# Nanobody swaps against a Lentzea sigma factor domain protein

The target is the RNA polymerase sigma factor 70 region 4 type 2 domain-containing protein from Lentzea.

Target sequence: MDDDHGRISTRRIADAFAELLPEHREVIMRAYCGASVTELAGALSVSEDIVKSRLHHGLRPFRSALQKNGVTVP

Starting nanobody binder, numbered sequentially: QVQLQESGGGLVQAGGSLRLSCAASGGTVSDYPMGWFRQAPGKEREFVAASRELLEITYYADSVRGRFTISRDNAKNTVYLEMNSLKPEDTAVYYCAALRRGRFSWSDPSSYAFWGQGTQVTVSS

Computed backbone of the complex, before any changes:
């Protein structure tokens, strides 16, 4: 757990990313750090629909990984 | 160069509720992780809540969990903070903010590039 009161644990988030399949990890990590669907499509040279599909299929594994690593999700 | 403007603050009795709004222009709220922060007199700005809609995740500071809800209306390009069961210690200026690209710590004010001017919330006992 991070030592600063009120902070979101950076270590626990990083551990959650490490549990994802590589293709989901890339889009989810970049989206977590503020990348838009359009920016991801450009960076990966794929359509926005492909980006949305990868995010969609990665969300449940990501949510499970967050919960497993002690990060509260709604 | 997104511009943010908070509204909805005011004076409320302990136990009451308020909903704050953060209207955006010059950019789209769904493109950013968005956060709410607050600052009481003589204290540092502290994290309240944040969300990344694209990833369907939401974080809350422990002091507000279960009482506050962050939400968005993308059609209105607006972020909300619904505050229930308000306490005198919630008295502060509330700011909404948009995360700077490439930042990882959503609870750190230095991670945010764009800020509103703030709206005062005062909770009387």
């Amino acid at each position: 757990m991070d030592d600063d009161h009120g902070r979101i644990s950076t270590r626990r988030i990083a551990d959650a990313f490490a549990e994802l399949l590589p293709e989901h990890r890339e889009v989810i990590m970049r989206a977590y750090c503020g990348a838009s669907v359009t920016e991801l499509a450009g960076a990966l040279s794929v359509s926005e629909d492909i980006v949305k599909s990868r995010l969609h299929h990665g969300l449940r594994p990501f949510r499970s990984a967050l919960q497993k690593n002690g990060v509260t999700v709604p | 160069q997104v511009q943010l403007q908070e509204s909805g603050g005011g004076l409320v009795q302990a136990g009451g509720s308020l909903r704050l709004s953060c209207a955006a222009s010059g950019g789209t709220v769904s493109d950013y992780p968005m956060g709410w922060f607050r600052q009481a007199p003589g204290k540092e700005r502290e994290f309240v809540a944040a969300s990344r809609e694209l990833l369907e995740i939401t974080y809350y500071a422990d002091s507000v969990r279960g009482r506050f809800t962050i939400s968005r209306d993308n059609a209105k390009n607006t972020v909300y903070l619904e505050m229930n069961s308000l306490k005198p210690e919630d008295t502060a200026v509330y700011y909404c903010a948009a995360l700077r690209r490439g930042r990882f710590s959503w609870s750190d004010p230095s991670s945010y590039a764009f800020w509103g001017q703030g709206t005062q919330v005062t909770v009387s006992s």

All structures and outcomes here are computed predictions, not measurements.

## Trial 1: Y59R + R101Y

Q: What does Y59R in the binder's CDR2 do alongside R101Y in CDR3?

A: The pair is predicted to be severely damaging. Originally, Y59 lies against target I8, Y32 and V71 and hydrogen-bonds to Y32, while R101 forms a salt bridge with target E39. The variant has no reliable pose. Putting charge into a hydrophobic patch or removing the salt bridge could each explain this.

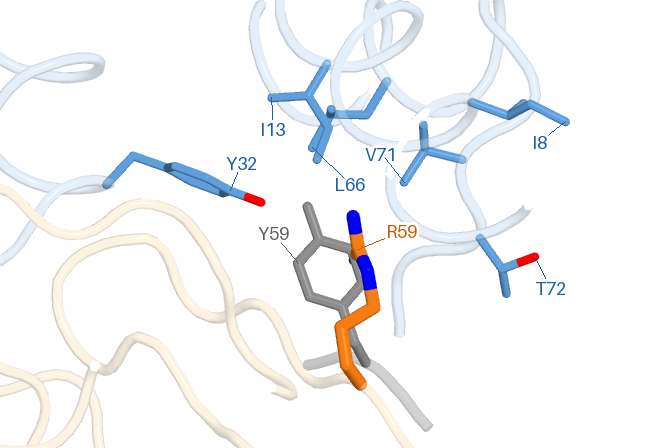
Y59R near target I8, Y32 and V71, with the old side chain gray, the new one orange and target residues blue. In every panel, a dashed line is a polar contact in that particular model; the text follows the consensus of the predictions, so the two can differ.

## Trial 2: R52K + E56S

Q: How do two CDR2 swaps, R52K + E56S, fare?

A: Predicted affinity decreases. R52 hydrogen-bonds to the target backbone at A31 and A35, and E56 rests against target L59 while its backbone bonds to R63. Lysine may not reproduce arginine's bonds, and serine offers less surface, but the variant's uncertain placement leaves the cause open.

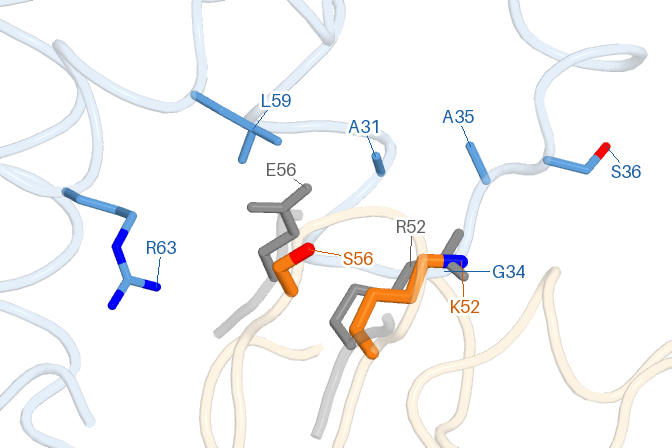
R52K + E56S beside target A31, A35, L59 and R63.

## Trial 3: F104N

Q: What happens with F104N alone, in CDR3?

A: This swap is predicted to diminish binding sharply. F104 nestles among target T10, I13, F17, Y32 and C33, a largely hydrophobic site. No dependable pose emerges with asparagine, which is probably too small and polar to replace the ring.

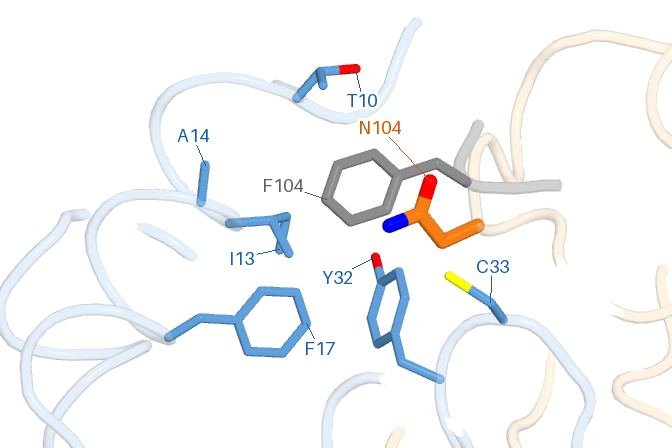
F104N laid onto the earlier design's pose, among target T10, I13, F17, Y32 and C33.

## Trial 4: L54V + Y59S

Q: What follows from shrinking two CDR2 side chains with L54V + Y59S?

A: The combination is predicted to be harmful. Binder L54 touches target V37 and L55, while Y59 covers target I8, Y32 and V71. The variant cannot be placed with confidence. Both swaps remove nonpolar surface, so either could leave a gap.

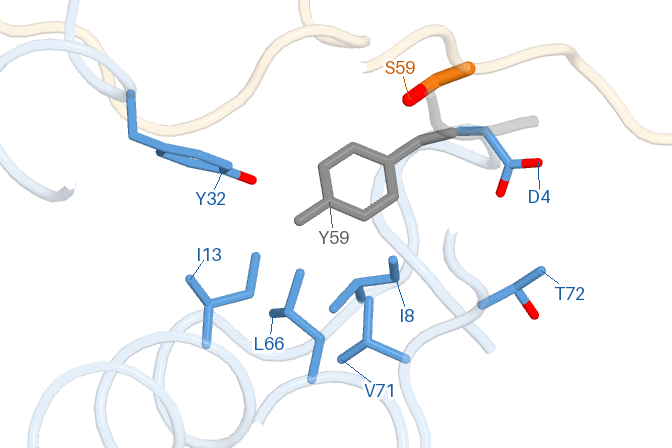
Y59S near target I8, Y32 and V71.

## Trial 5: R52F + L99Y

Q: How does the binder respond to aromatic rings in CDR2 and CDR3, R52F + L99Y?

A: Predicted affinity falls. Phenylalanine cannot make R52's side-chain hydrogen bonds to target A31 and A35, while tyrosine replaces a leucine that only grazes target Y32 and C33. Losing the bonds is a plausible cause, but the pose is unresolved and neither swap is tested alone.

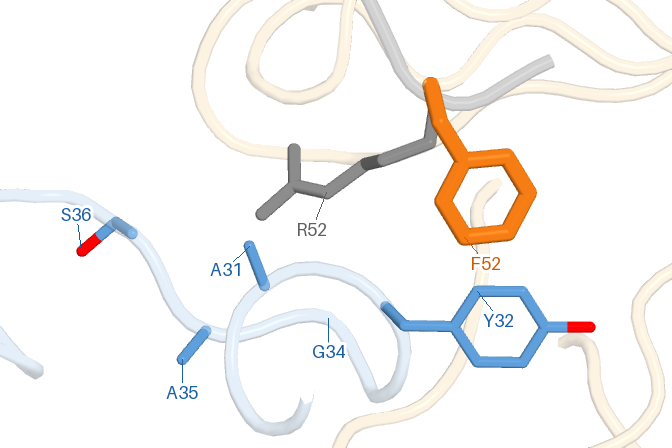
R52F beside target A31, G34 and A35.

## Trial 6: R52N + Y59W

Q: What does R52N + Y59W do in CDR2?

A: The pair is predicted to be advantageous and becomes the best design so far. N52 keeps the hydrogen bond to target A31 but gives up the one to A35. W59 retains target I8 and V71, trading Y32 for I13. Binder L54 also gains contact with target A31 and S36. A compact donor may let the loop settle closer, and the larger ring may cover more hydrophobic surface, though their contributions cannot be separated.

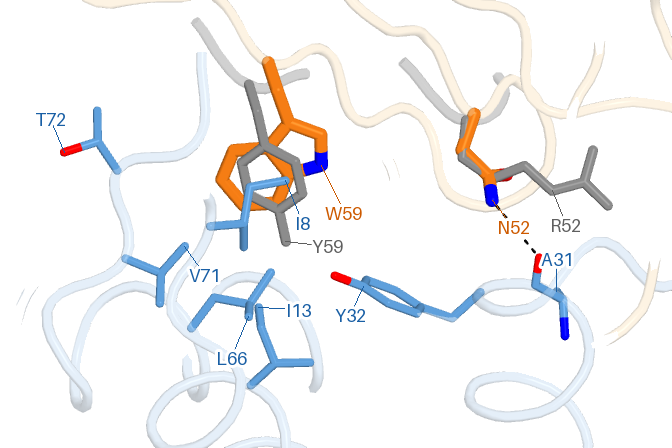
R52N + Y59W near target I8, I13, A31, Y32 and V71.

## Trial 7: L99F

Q: What is the effect of L99F in CDR3?

A: It is predicted to boost binding and is carried forward. Leucine only brushes target Y32, C33 and G34, whereas phenylalanine sits firmly against C33 and G34. The ring probably fills space at this helix end. The earlier L99Y came with R52F, so it says little about rings here.

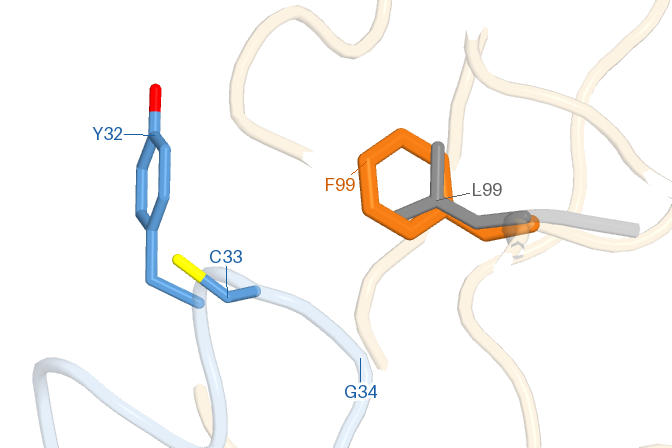
L99F beside target Y32, C33 and G34.

## Trial 8: N52D + W106G

Q: What comes of N52D in CDR2 with W106G in CDR3?

A: Predicted affinity decreases steeply. N52 hydrogen-bonds to the backbone of target A31, and W106 both leans on target Y32 and bonds to its backbone. The variant finds no trustworthy pose. Aspartate normally cannot donate a hydrogen bond and glycine removes the whole ring, so both are suspects.

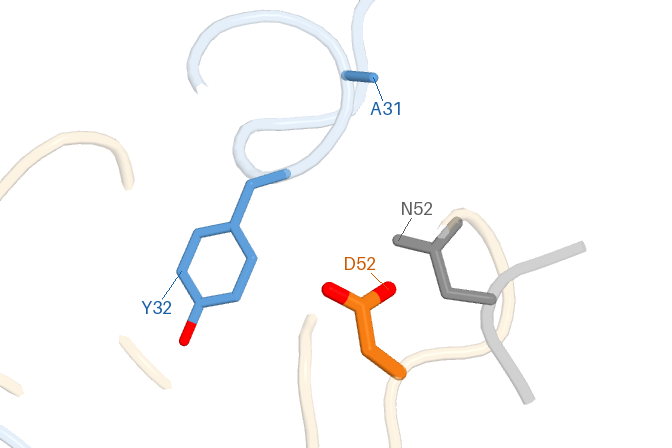
N52D near target A31 and Y32.

## Trial 9: P33V + S107E

Q: How does P33V in CDR1 combine with S107E in CDR3?

A: Together they are predicted to be helpful, and both join the best design so far. P33's contact with target G34 gives way to V33's light touch on A31 and G34. S107 skims target R7, and E107 skims G6, R7 and I8. Glutamate may complement R7's positive charge, but such faint contacts do not explain the gain.

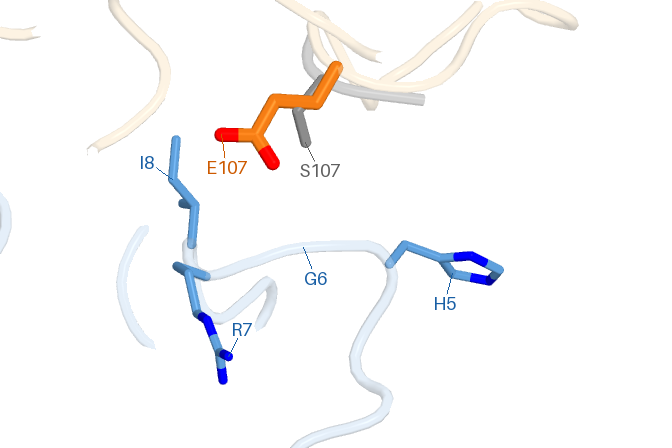
S107E beside target G6, R7 and I8.

## Trial 10: T58V + R101H

Q: What happens with T58V in CDR2 and R101H in CDR3?

A: The pair is predicted to be tolerated, with about equal binding, and is not kept. V58 makes fuller contact with target P74 than threonine does. H101 preserves the bond to the backbone of target G34 and lies against that residue, but replaces the E39 salt bridge with a hydrogen bond. A gain and a loss may cancel.

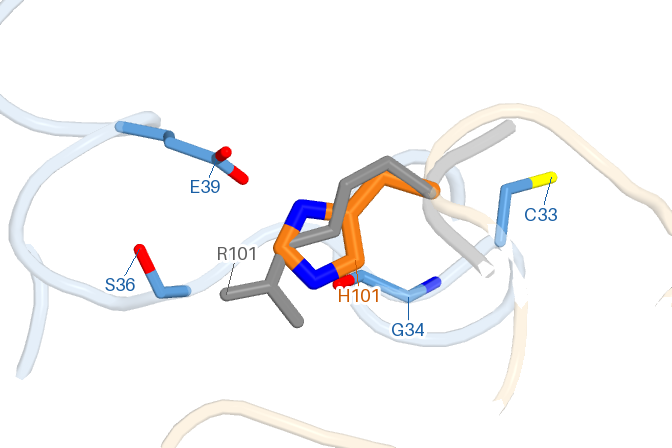
R101H near target G34 and E39.

## Trial 11: W106N

Q: What does W106N do on its own in CDR3?

A: It is predicted to diminish binding. W106 supplies both ring contact and a hydrogen bond to the backbone of target Y32, while N106 has no lasting target contact. Binder W59 picks up contact with Y32, apparently without compensating. Asparagine can donate hydrogen bonds, so tryptophan's reach and bulk probably matter.

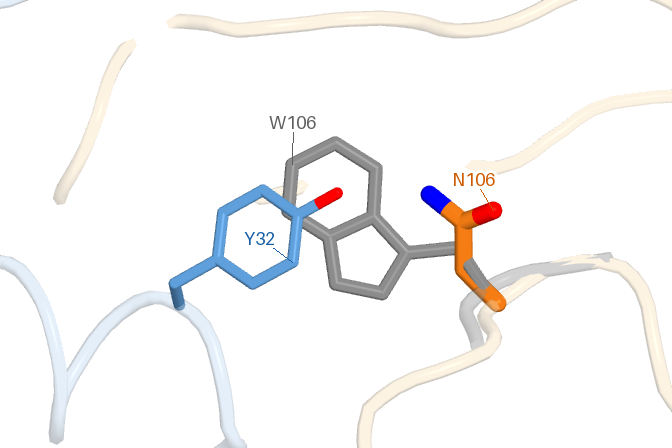
W106N beside target Y32.

## Trial 12: T58V + R101K

Q: How does T58V fare when paired with R101K?

A: Predicted affinity increases, and both swaps are carried forward. V58 again meets target P74. K101 keeps the G34 backbone bond and the E39 salt bridge, and also nestles against target G34. Since trial 10 shares T58V, lysine appears preferable to histidine, plausibly for its dependable positive charge. Valine's own contribution remains unknown.

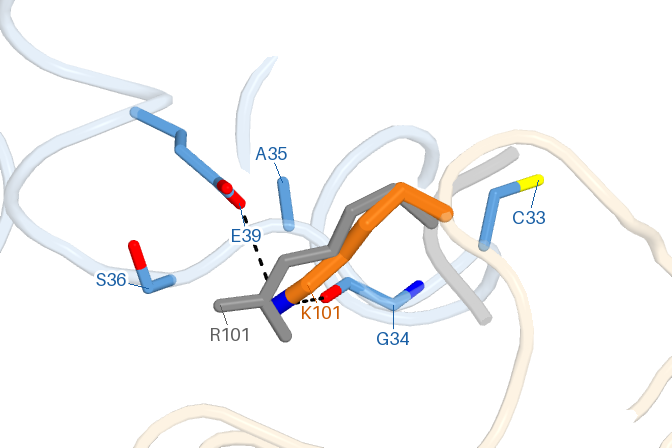
R101K near target G34 and E39.

## Trial 13: F99Q + W106I

Q: What results from replacing two CDR3 rings with F99Q + W106I?

A: The swaps are predicted to be highly damaging. F99 rests on target C33, whereas Q99 only grazes Y32, C33 and G34. W106 contacts target I8 and Y32 and bonds to Y32's backbone, whereas I106 merely brushes Y32.

Elsewhere, binder W59 trades target V73 for Y32, binder E107 loses contact with target R7, and binder R65 approaches that like-charged arginine. Losing both rings seems to unsettle the wider interface.

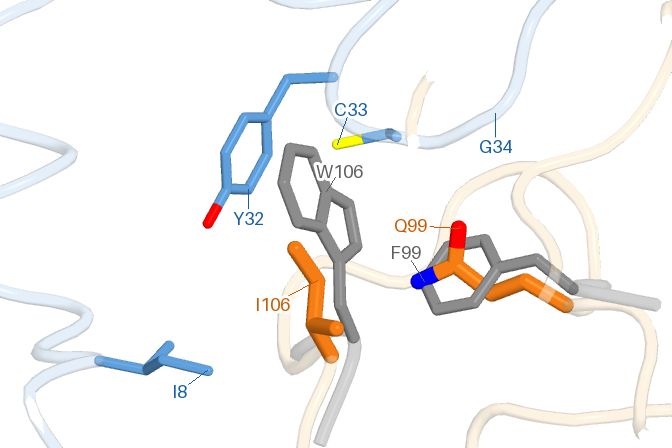
F99Q + W106I near target I8, Y32, C33 and G34.

## Trial 14: L55V + I57D

Q: What is the outcome of L55V + I57D in CDR2?

A: Predicted affinity drops greatly. Binder L55 sits among target I28, A31, Y32 and L59, while I57 meets target F62 and V73. No convincing pose remains. Valine may underfill its site, and aspartate would bring charge to a nonpolar surface.

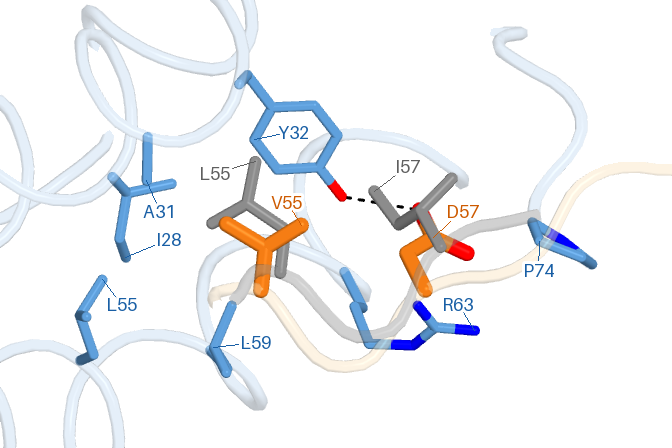
L55V + I57D near target I28, A31, Y32 and L59.

## Trial 15: N52K + D108S

Q: What does N52K in CDR2 do with D108S in CDR3?

A: This pair is predicted to be very harmful. K52 touches target A31, but its hydrogen bond goes to the backbone of A35 instead. Binder L54 loses target A31 and S36, and V58 loses P74. The longer lysine may displace CDR2. Neither D108 nor S108 holds a target contact, although an indirect effect is possible.

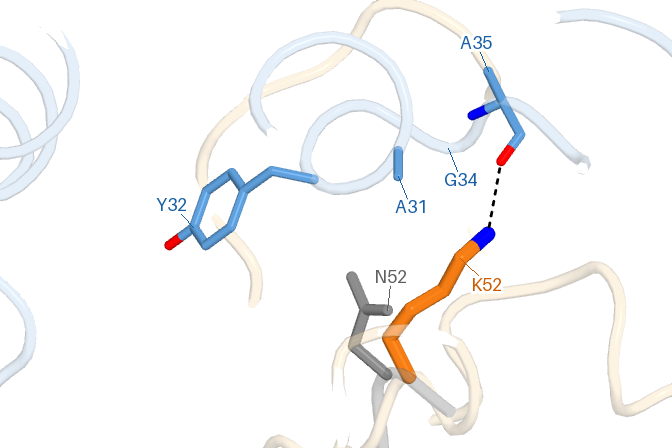
N52K beside target A31 and A35.

## Trial 16: L54A + L55P

Q: How do the neighboring CDR2 swaps L54A + L55P fare?

A: They are predicted to diminish binding severely. Binder L54 contacts target A31, S36, V37 and L55, and binder L55 contacts target I28, A31, Y32 and L59. The variant's pose is uncertain. Both swaps strip hydrophobic bulk, and proline may also distort the loop.

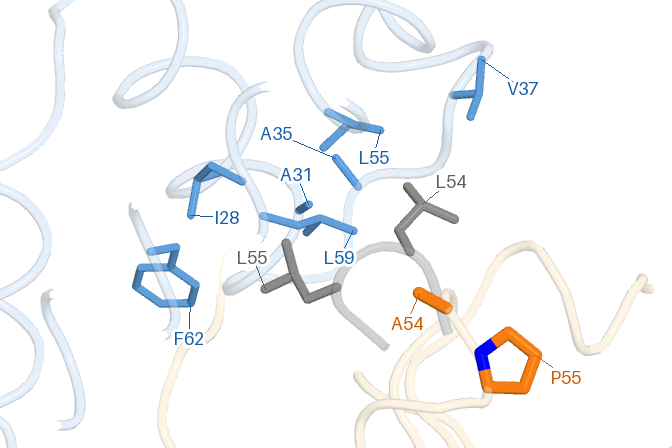
L54A + L55P laid onto the earlier design's pose, near target I28, A31, V37, L55 and L59.

## What this target wants from a binder

The overall best design comes from trial 12 and carries P33V + R52N + T58V + Y59W + L99F + R101K + S107E. Its predicted binding is far better than the starting design's, with a confidently modelled interface.

Final sequence: QVQLQESGGGLVQAGGSLRLSCAASGGTVSDYVMGWFRQAPGKEREFVAASNELLEIVWYADSVRGRFTISRDNAKNTVYLEMNSLKPEDTAVYYCAAFRKGRFSWEDPSSYAFWGQGTQVTVSS

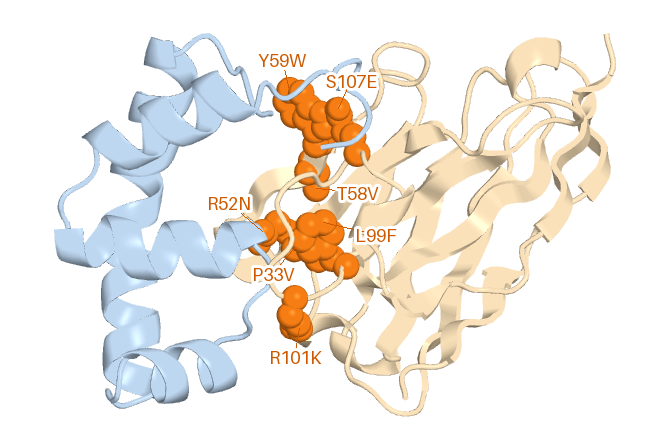
The final complex, with the target pale blue, the binder pale orange and side chains that differ from the start as orange spheres.

The predictions favor aromatic side chains in CDR3: F104 against target I13, F17 and Y32, W106 against Y32, and F99 against C33. Single swaps support all three. On evidence from paired swaps, they also favor a hydrophobic CDR2, with L54, L55 and I57 over the target's helices and W59 by target I8 and V71.

Polar contacts complete the preferred interface: a compact donor at binder position 52 for target A31, a positive side chain at 101 for target E39, and G102's backbone bond to target C33. Binder V58 by target P74 and E107 by target R7 fit too, though their individual benefits are unresolved.

The predictions argue against small polar replacements for F104 or W106. More tentatively, they discourage shrinking or charging CDR2's hydrophobic residues, and placing lysine, phenylalanine or aspartate at binder position 52.